The target is a GIY-YIG nuclease family protein from a Candidatus Bathyarchaeota archaeon.

Target sequence: MKTMCVGIKSVKSVLSALEMISDIKGYYVLLIYMKANKQISVGKLGVKNFEKGYYVYTGSALGKGALSLGGRIRRHIRKQKTKKWHVDYLLSDENASVKAVVAGTAEQKMECKINKCLKEVFYAKISIMGFGSSDCTENCCSHLLFLGRTYKVVDRIISSLLREVNGDIYVLRFR

Starting nanobody (VHH), numbered sequentially along the chain: QVQLVESGGGLVQPGRSLRLSCAASGYDFSYIRMAWYRQAPGKQRELVASIFAGRPPKYADSVKGRFTISRDNGKNTVYLQMNSLKPEDTAVYYCNVGRRSYWGQGTQVTVSS

All structures and binding outcomes here are computational predictions, and none has been measured.

## Mutant 1: Gly26→Glu, Tyr31→Gly and Arg33→Gly

Computational scoring of Gly26→Glu, Tyr31→Gly and Arg33→Gly together places this mutant far below the parent sequence, the best design so far. In the parent's CDR1 loop, the backbones of residues 26, 31 and 33 hydrogen-bond to target Ser16, Ile169 and Asp168, respectively, and Tyr31 lies against target Ile158, Leu162 and Ile169. The mutant has no reliable pose. Losing the ring and loosening the loop could both hurt, but the three effects cannot be separated.

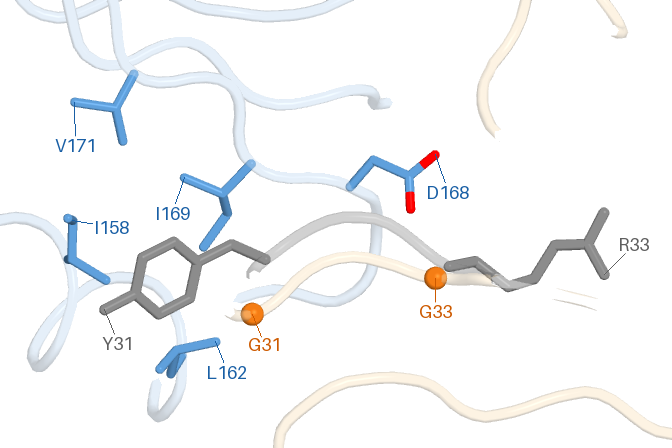
Tyr31→Gly and Arg33→Gly overlaid on the parent's pose, with old side chains gray, new ones orange, and target Ile158, Leu162, Asp168, Ile169 and Val171 blue. In every panel, a dashed line is a polar contact in that particular model; only those that persist from model to model count as bonds in the text.

## Mutant 2: Arg33→Phe

The Arg33→Phe mutant is predicted to engage the target far less strongly than the parent sequence. Arg33 bonds to target Asp168 through its backbone, which phenylalanine could also do, yet the mutant cannot be placed with confidence. A bulky, nonpolar ring may be a poor neighbor for the acidic aspartate.

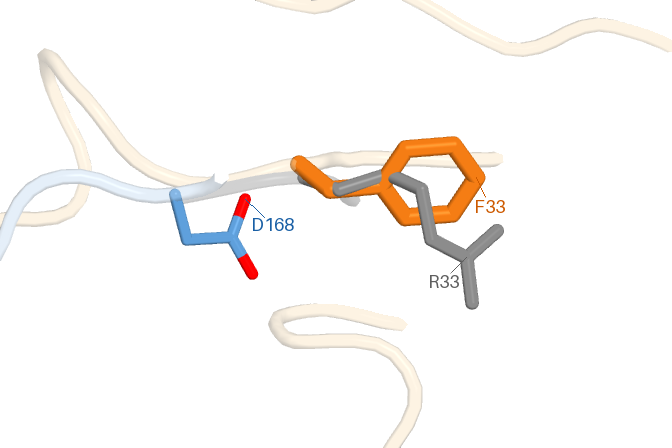
Arg33→Phe beside target Asp168.

## Mutant 3: Arg33→Met

Modeling suggests that Arg33→Met loosens binding relative to the parent sequence. The pose is again uncertain, leaving the fate of the bond to target Asp168 unknown. Flexible methionine may be easier to accommodate than phenylalanine, but it offers the carboxylate no polar partner either.

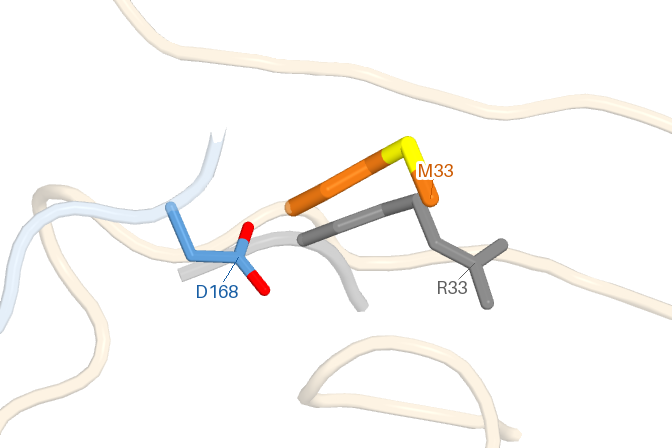
Arg33→Met beside target Asp168.

## Mutant 4: Ile32→Gln

The prediction for Ile32→Gln places it below the parent sequence. Ile32 in CDR1 rests against target Asp168 and Tyr170, whereas the mutant gives no dependable complex. A branched hydrocarbon probably suits the tyrosine ring better than a flexible, polar amide does.

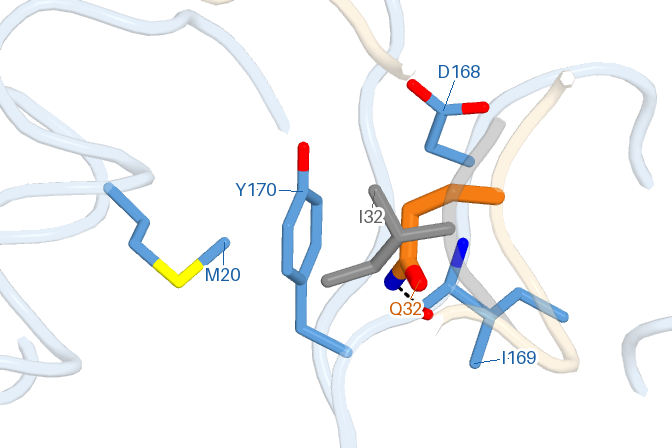
Ile32→Gln with target Met20, Asp168, Ile169 and Tyr170.

## Mutant 5: Ile32→Tyr, Arg55→Tyr and Arg99→Thr

With Ile32→Tyr, Arg55→Tyr and Arg99→Thr, the binder is expected to engage the target much more weakly than the parent sequence. Besides the packing of Ile32, the parent has hydrogen bonds from Arg55 in CDR2 to target Asn166 and the Val165 backbone, while Arg99 in CDR3 grazes target Ile24. No trustworthy pose emerges for the mutant, and no single substitution can take the blame.

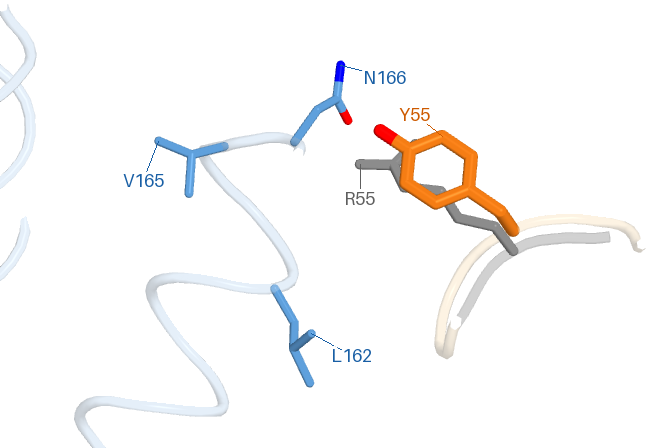
Arg55→Tyr overlaid on the parent's pose, with target Leu162, Val165 and Asn166.

## Mutant 6: Gly98→Leu

Modeling indicates that Gly98→Leu greatly loosens binding compared with the parent sequence. Gly98 in CDR3 just brushes target Asp168 and Tyr170, and with leucine the binder finds no convincing placement. There may be too little room here for a large side chain.

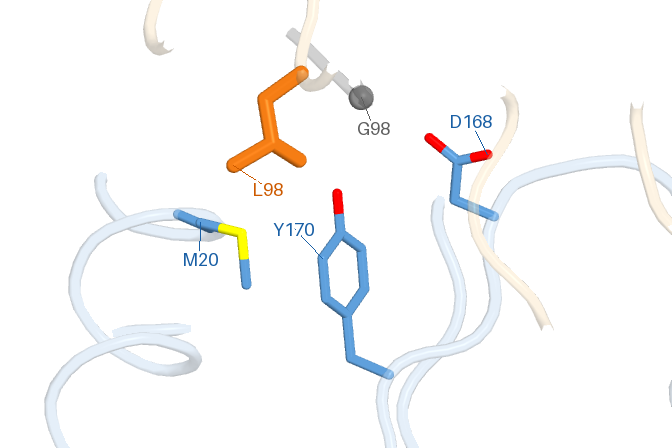
Gly98→Leu overlaid on the parent's pose, with target Met20, Asp168 and Tyr170.

## Mutant 7: Ala53→Val

Computational scoring puts Ala53→Val above the parent sequence. Ala53 in CDR2 scarcely reaches target Leu162, but valine packs against it. Neighboring binder Phe52 also gains contact with Leu162 while leaving target Asp168. Two extra methyl groups plausibly help cover this hydrophobic helix residue, and Val53 joins the parent sequence.

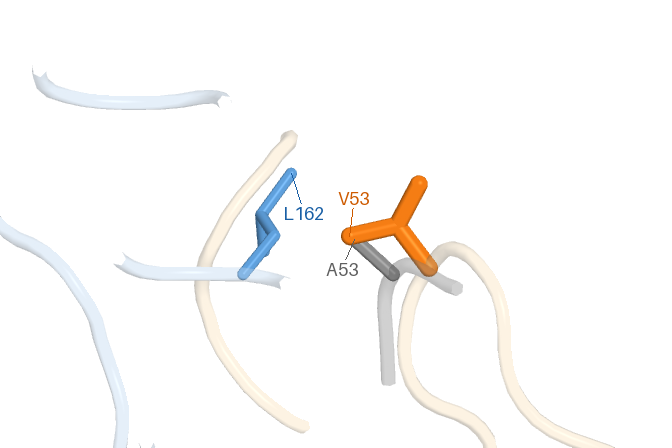
Ala53→Val beside target Leu162.

## Mutant 8: Arg33→Thr

The Arg33→Thr mutant is predicted to engage the target more strongly than the parent sequence. Threonine keeps the backbone hydrogen bond to target Asp168 and adds one from its side chain. Elsewhere, binder Tyr102 gains a hydrogen bond to target Glu19, and binder Val2 leaves target Met20. A hydroxyl close to the backbone seems well placed for Asp168, offering a bond that arginine does not make here and that phenylalanine and methionine cannot. Thr33 is carried forward.

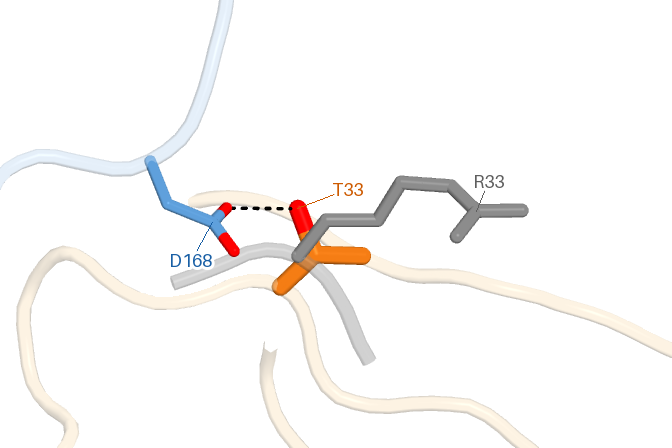
Arg33→Thr beside target Asp168.

## Mutant 9: Gly98→Ala

The modeled complex suggests that Gly98→Ala leaves binding about level with the parent sequence. Like glycine, alanine only skims target Asp168 and Tyr170, while binder Arg99 loses the packing it has against target Ile24 in the current parent. A methyl group apparently fits where leucine does not, but the parent keeps Gly98.

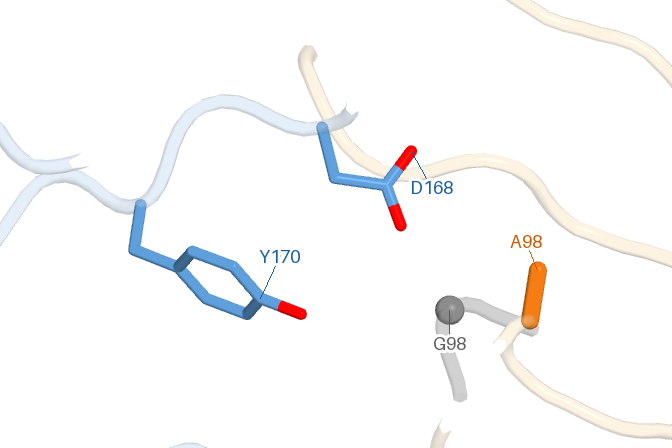
Gly98→Ala with target Asp168 and Tyr170.

## Mutant 10: Arg55→Val

The prediction for Arg55→Val falls far below the parent sequence. In this parent, Arg55 hydrogen-bonds to the backbone of target Leu162 and Val165, while the mutant has no well-defined pose. Arginine's long side chain can donate hydrogen bonds to backbone carbonyls, and valine probably suffers for lacking both the reach and the donors.

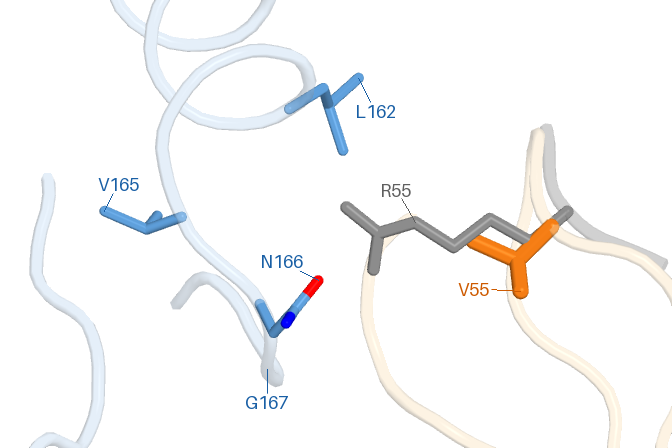
Arg55→Val overlaid on the parent's pose, with target Leu162, Val165, Asn166 and Gly167.

## Mutant 11: Ser101→Arg

The Ser101→Arg mutant is expected to bind less strongly than the parent sequence. Ser101 in CDR3 has no consistent target contact, whereas arginine hydrogen-bonds to the backbone of target Glu19 and Met20. The pose shifts, however. Binder Tyr27 gains packing against target Tyr170, but binder Gly26 and Tyr102 lose their bonds to target Ser16 and Glu19, and binder Arg99 comes off target Ile24. The new contacts appear to cost more than they return.

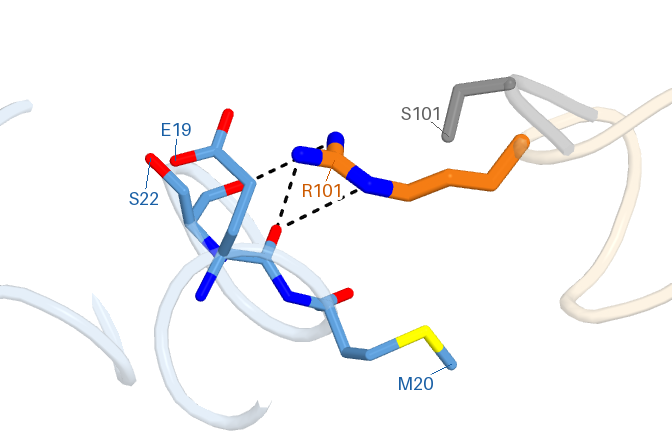
Ser101→Arg with target Glu19, Met20 and Ser22.

## Mutant 12: Gly98→Ala, Arg99→Asn and Ser101→Arg

The modeled complex suggests that Gly98→Ala, Arg99→Asn and Ser101→Arg together tighten binding relative to the parent sequence. Ala98 adds target Met20 to glycine's glancing contacts with Asp168 and Tyr170. Asn99 gives up arginine's packing against target Ile24 and finds no lasting partner. Arg101, unlike serine, bonds to the backbone of target Glu19, this time without the loss of hydrogen bonds elsewhere.

Alone, Gly98→Ala is neutral and Ser101→Arg is harmful. Removing Arg99 may let the loop accommodate a new arginine nearby, but Arg99→Asn has not been isolated, so the credit belongs to the combination. All three enter the parent sequence.

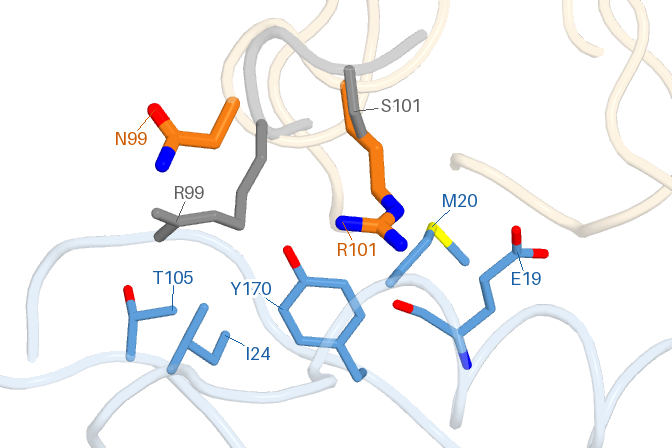
Arg99→Asn and Ser101→Arg with target Glu19, Met20, Ile24, Thr105 and Tyr170.

## Mutant 13: Thr33→Arg

Computational scoring places the reversion Thr33→Arg below the parent sequence. The backbone bond to target Asp168 survives, but the side-chain bond disappears. Binder Val2 and Arg101 both gain contacts with target Met20 without making up the difference, which supports the idea that threonine's hydroxyl matters.

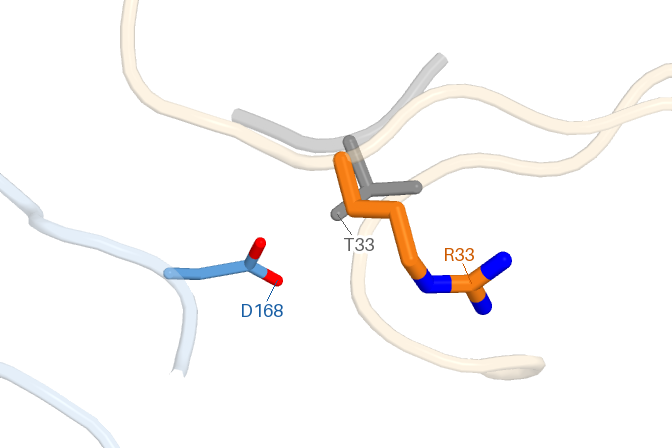
Thr33→Arg beside target Asp168.

## Mutant 14: Tyr31→Met

The Tyr31→Met mutant is predicted to engage the target far less strongly than the parent sequence. Like tyrosine, methionine lies against target Ile158, Leu162 and Ile169 and pairs backbone to backbone with Ile169. The contacts therefore do not explain the drop, although a broad, rigid ring may cover this hydrophobic patch better than a slender chain.

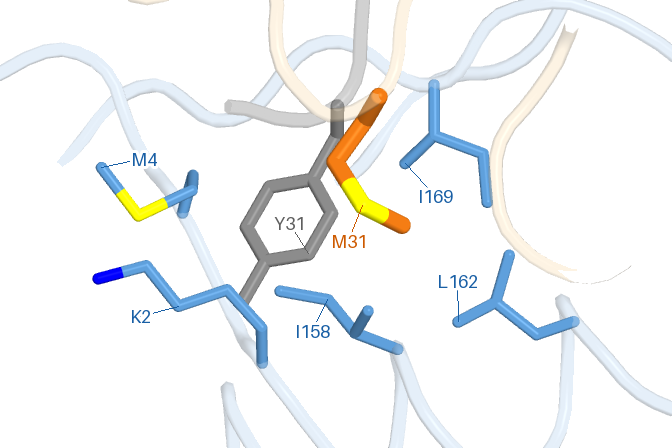
Tyr31→Met with target Lys2, Met4, Ile158, Leu162 and Ile169.

## Mutant 15: Tyr27→Pro

Modeling suggests that Tyr27→Pro sharply loosens binding versus the parent sequence. Tyr27 in CDR1 sits against target Ala17 and Met20 and hydrogen-bonds to the Val171 backbone, and proline retains only the Met20 contact. Binder Gly26 also loses its bond to target Ser16, though binder Arg101 gains one to the Met20 backbone. Proline lacks tyrosine's reach and hydroxyl, and its constrained backbone may distort the loop.

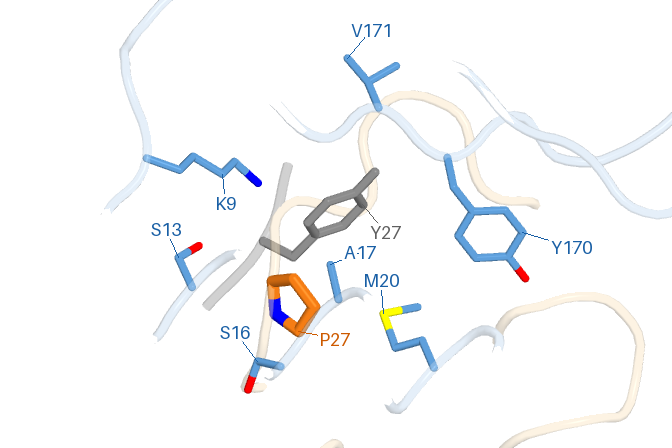
Tyr27→Pro with target residues including Ser16, Ala17, Met20 and Val171.

## Mutant 16: Phe29→Leu

The prediction for Phe29→Leu puts it far below the parent sequence. Both side chains meet target Met20, and binder Val2 and Arg101 even gain contacts with that residue. Nothing in these contacts accounts for the loss. One possibility is that methionine's sulfur interacts more favorably with an aromatic ring.

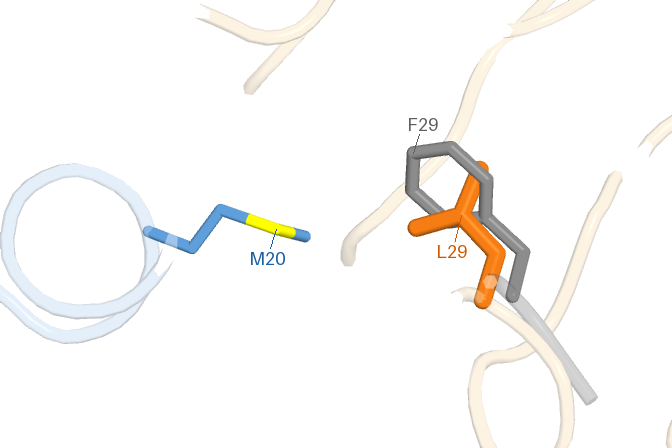
Phe29→Leu beside target Met20.

## Mutant 17: Phe52→Tyr

The Phe52→Tyr mutant is expected to engage the target much more weakly than the parent sequence. Tyrosine preserves the packing against target Leu162 and Gly167 and adds a hydrogen bond to the Gly167 backbone, while binder Arg101 gains contacts with target Met20 and Ile24. However, binder Gly26 loses its bond to target Ser16, and binder Arg55 its bond to the Leu162 backbone. Making room for the hydroxyl may disturb more valuable interactions.

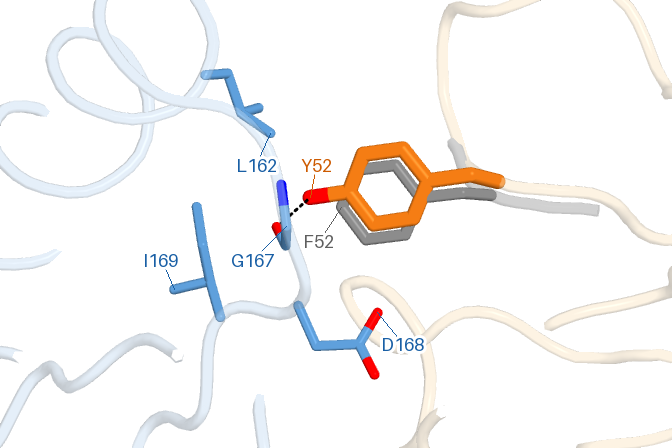
Phe52→Tyr with target Leu162, Gly167, Asp168 and Ile169.

## The resulting design

The best design is mutant 12, which differs from the start by Arg33→Thr, Ala53→Val, Gly98→Ala, Arg99→Asn and Ser101→Arg. It is predicted to bind far better than the starting nanobody, with moderate confidence in the modeled interface.

Final sequence: QVQLVESGGGLVQPGRSLRLSCAASGYDFSYITMAWYRQAPGKQRELVASIFVGRPPKYADSVKGRFTISRDNGKNTVYLQMNSLKPEDTAVYYCNVANRRYWGQGTQVTVSS

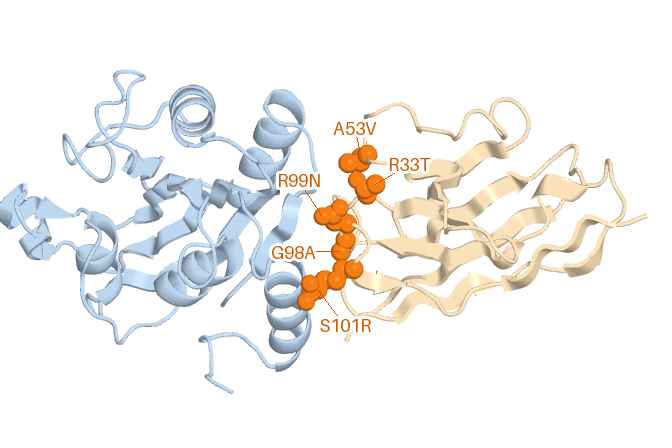
The whole final complex, with the target pale blue, the binder pale orange and the side chains that differ from the start as orange spheres.

## What this target wants from a binder

The predictions favor an interface built around aromatic residues in CDR1. Binder Tyr27 and Phe29 cover target Met20, with Tyr27 also bonding to the Val171 backbone, and binder Tyr31 covers target Ile158, Leu162 and Ile169. Binder position 32 favors hydrophobic isoleucine against target Tyr170, and position 33 a short hydrogen-bond donor, threonine, for target Asp168.

In CDR2, the models favor Phe52 and Val53 as nonpolar neighbors for target Leu162, with Arg55 reaching the Leu162 backbone and Asn166. In CDR3, position 98 is best kept small, while Arg101 and Tyr102 bond to target Glu19. Arg101 is favored only in the company of Ala98 and Asn99.

The predictions argue against replacing the CDR1 aromatics at 27, 29 and 31, placing large nonpolar residues at 33 or 98, removing Arg55, or adding a hydroxyl to Phe52. They also caution against judging a substitution by its new hydrogen bonds alone, since those can come at the expense of bonds elsewhere in the interface.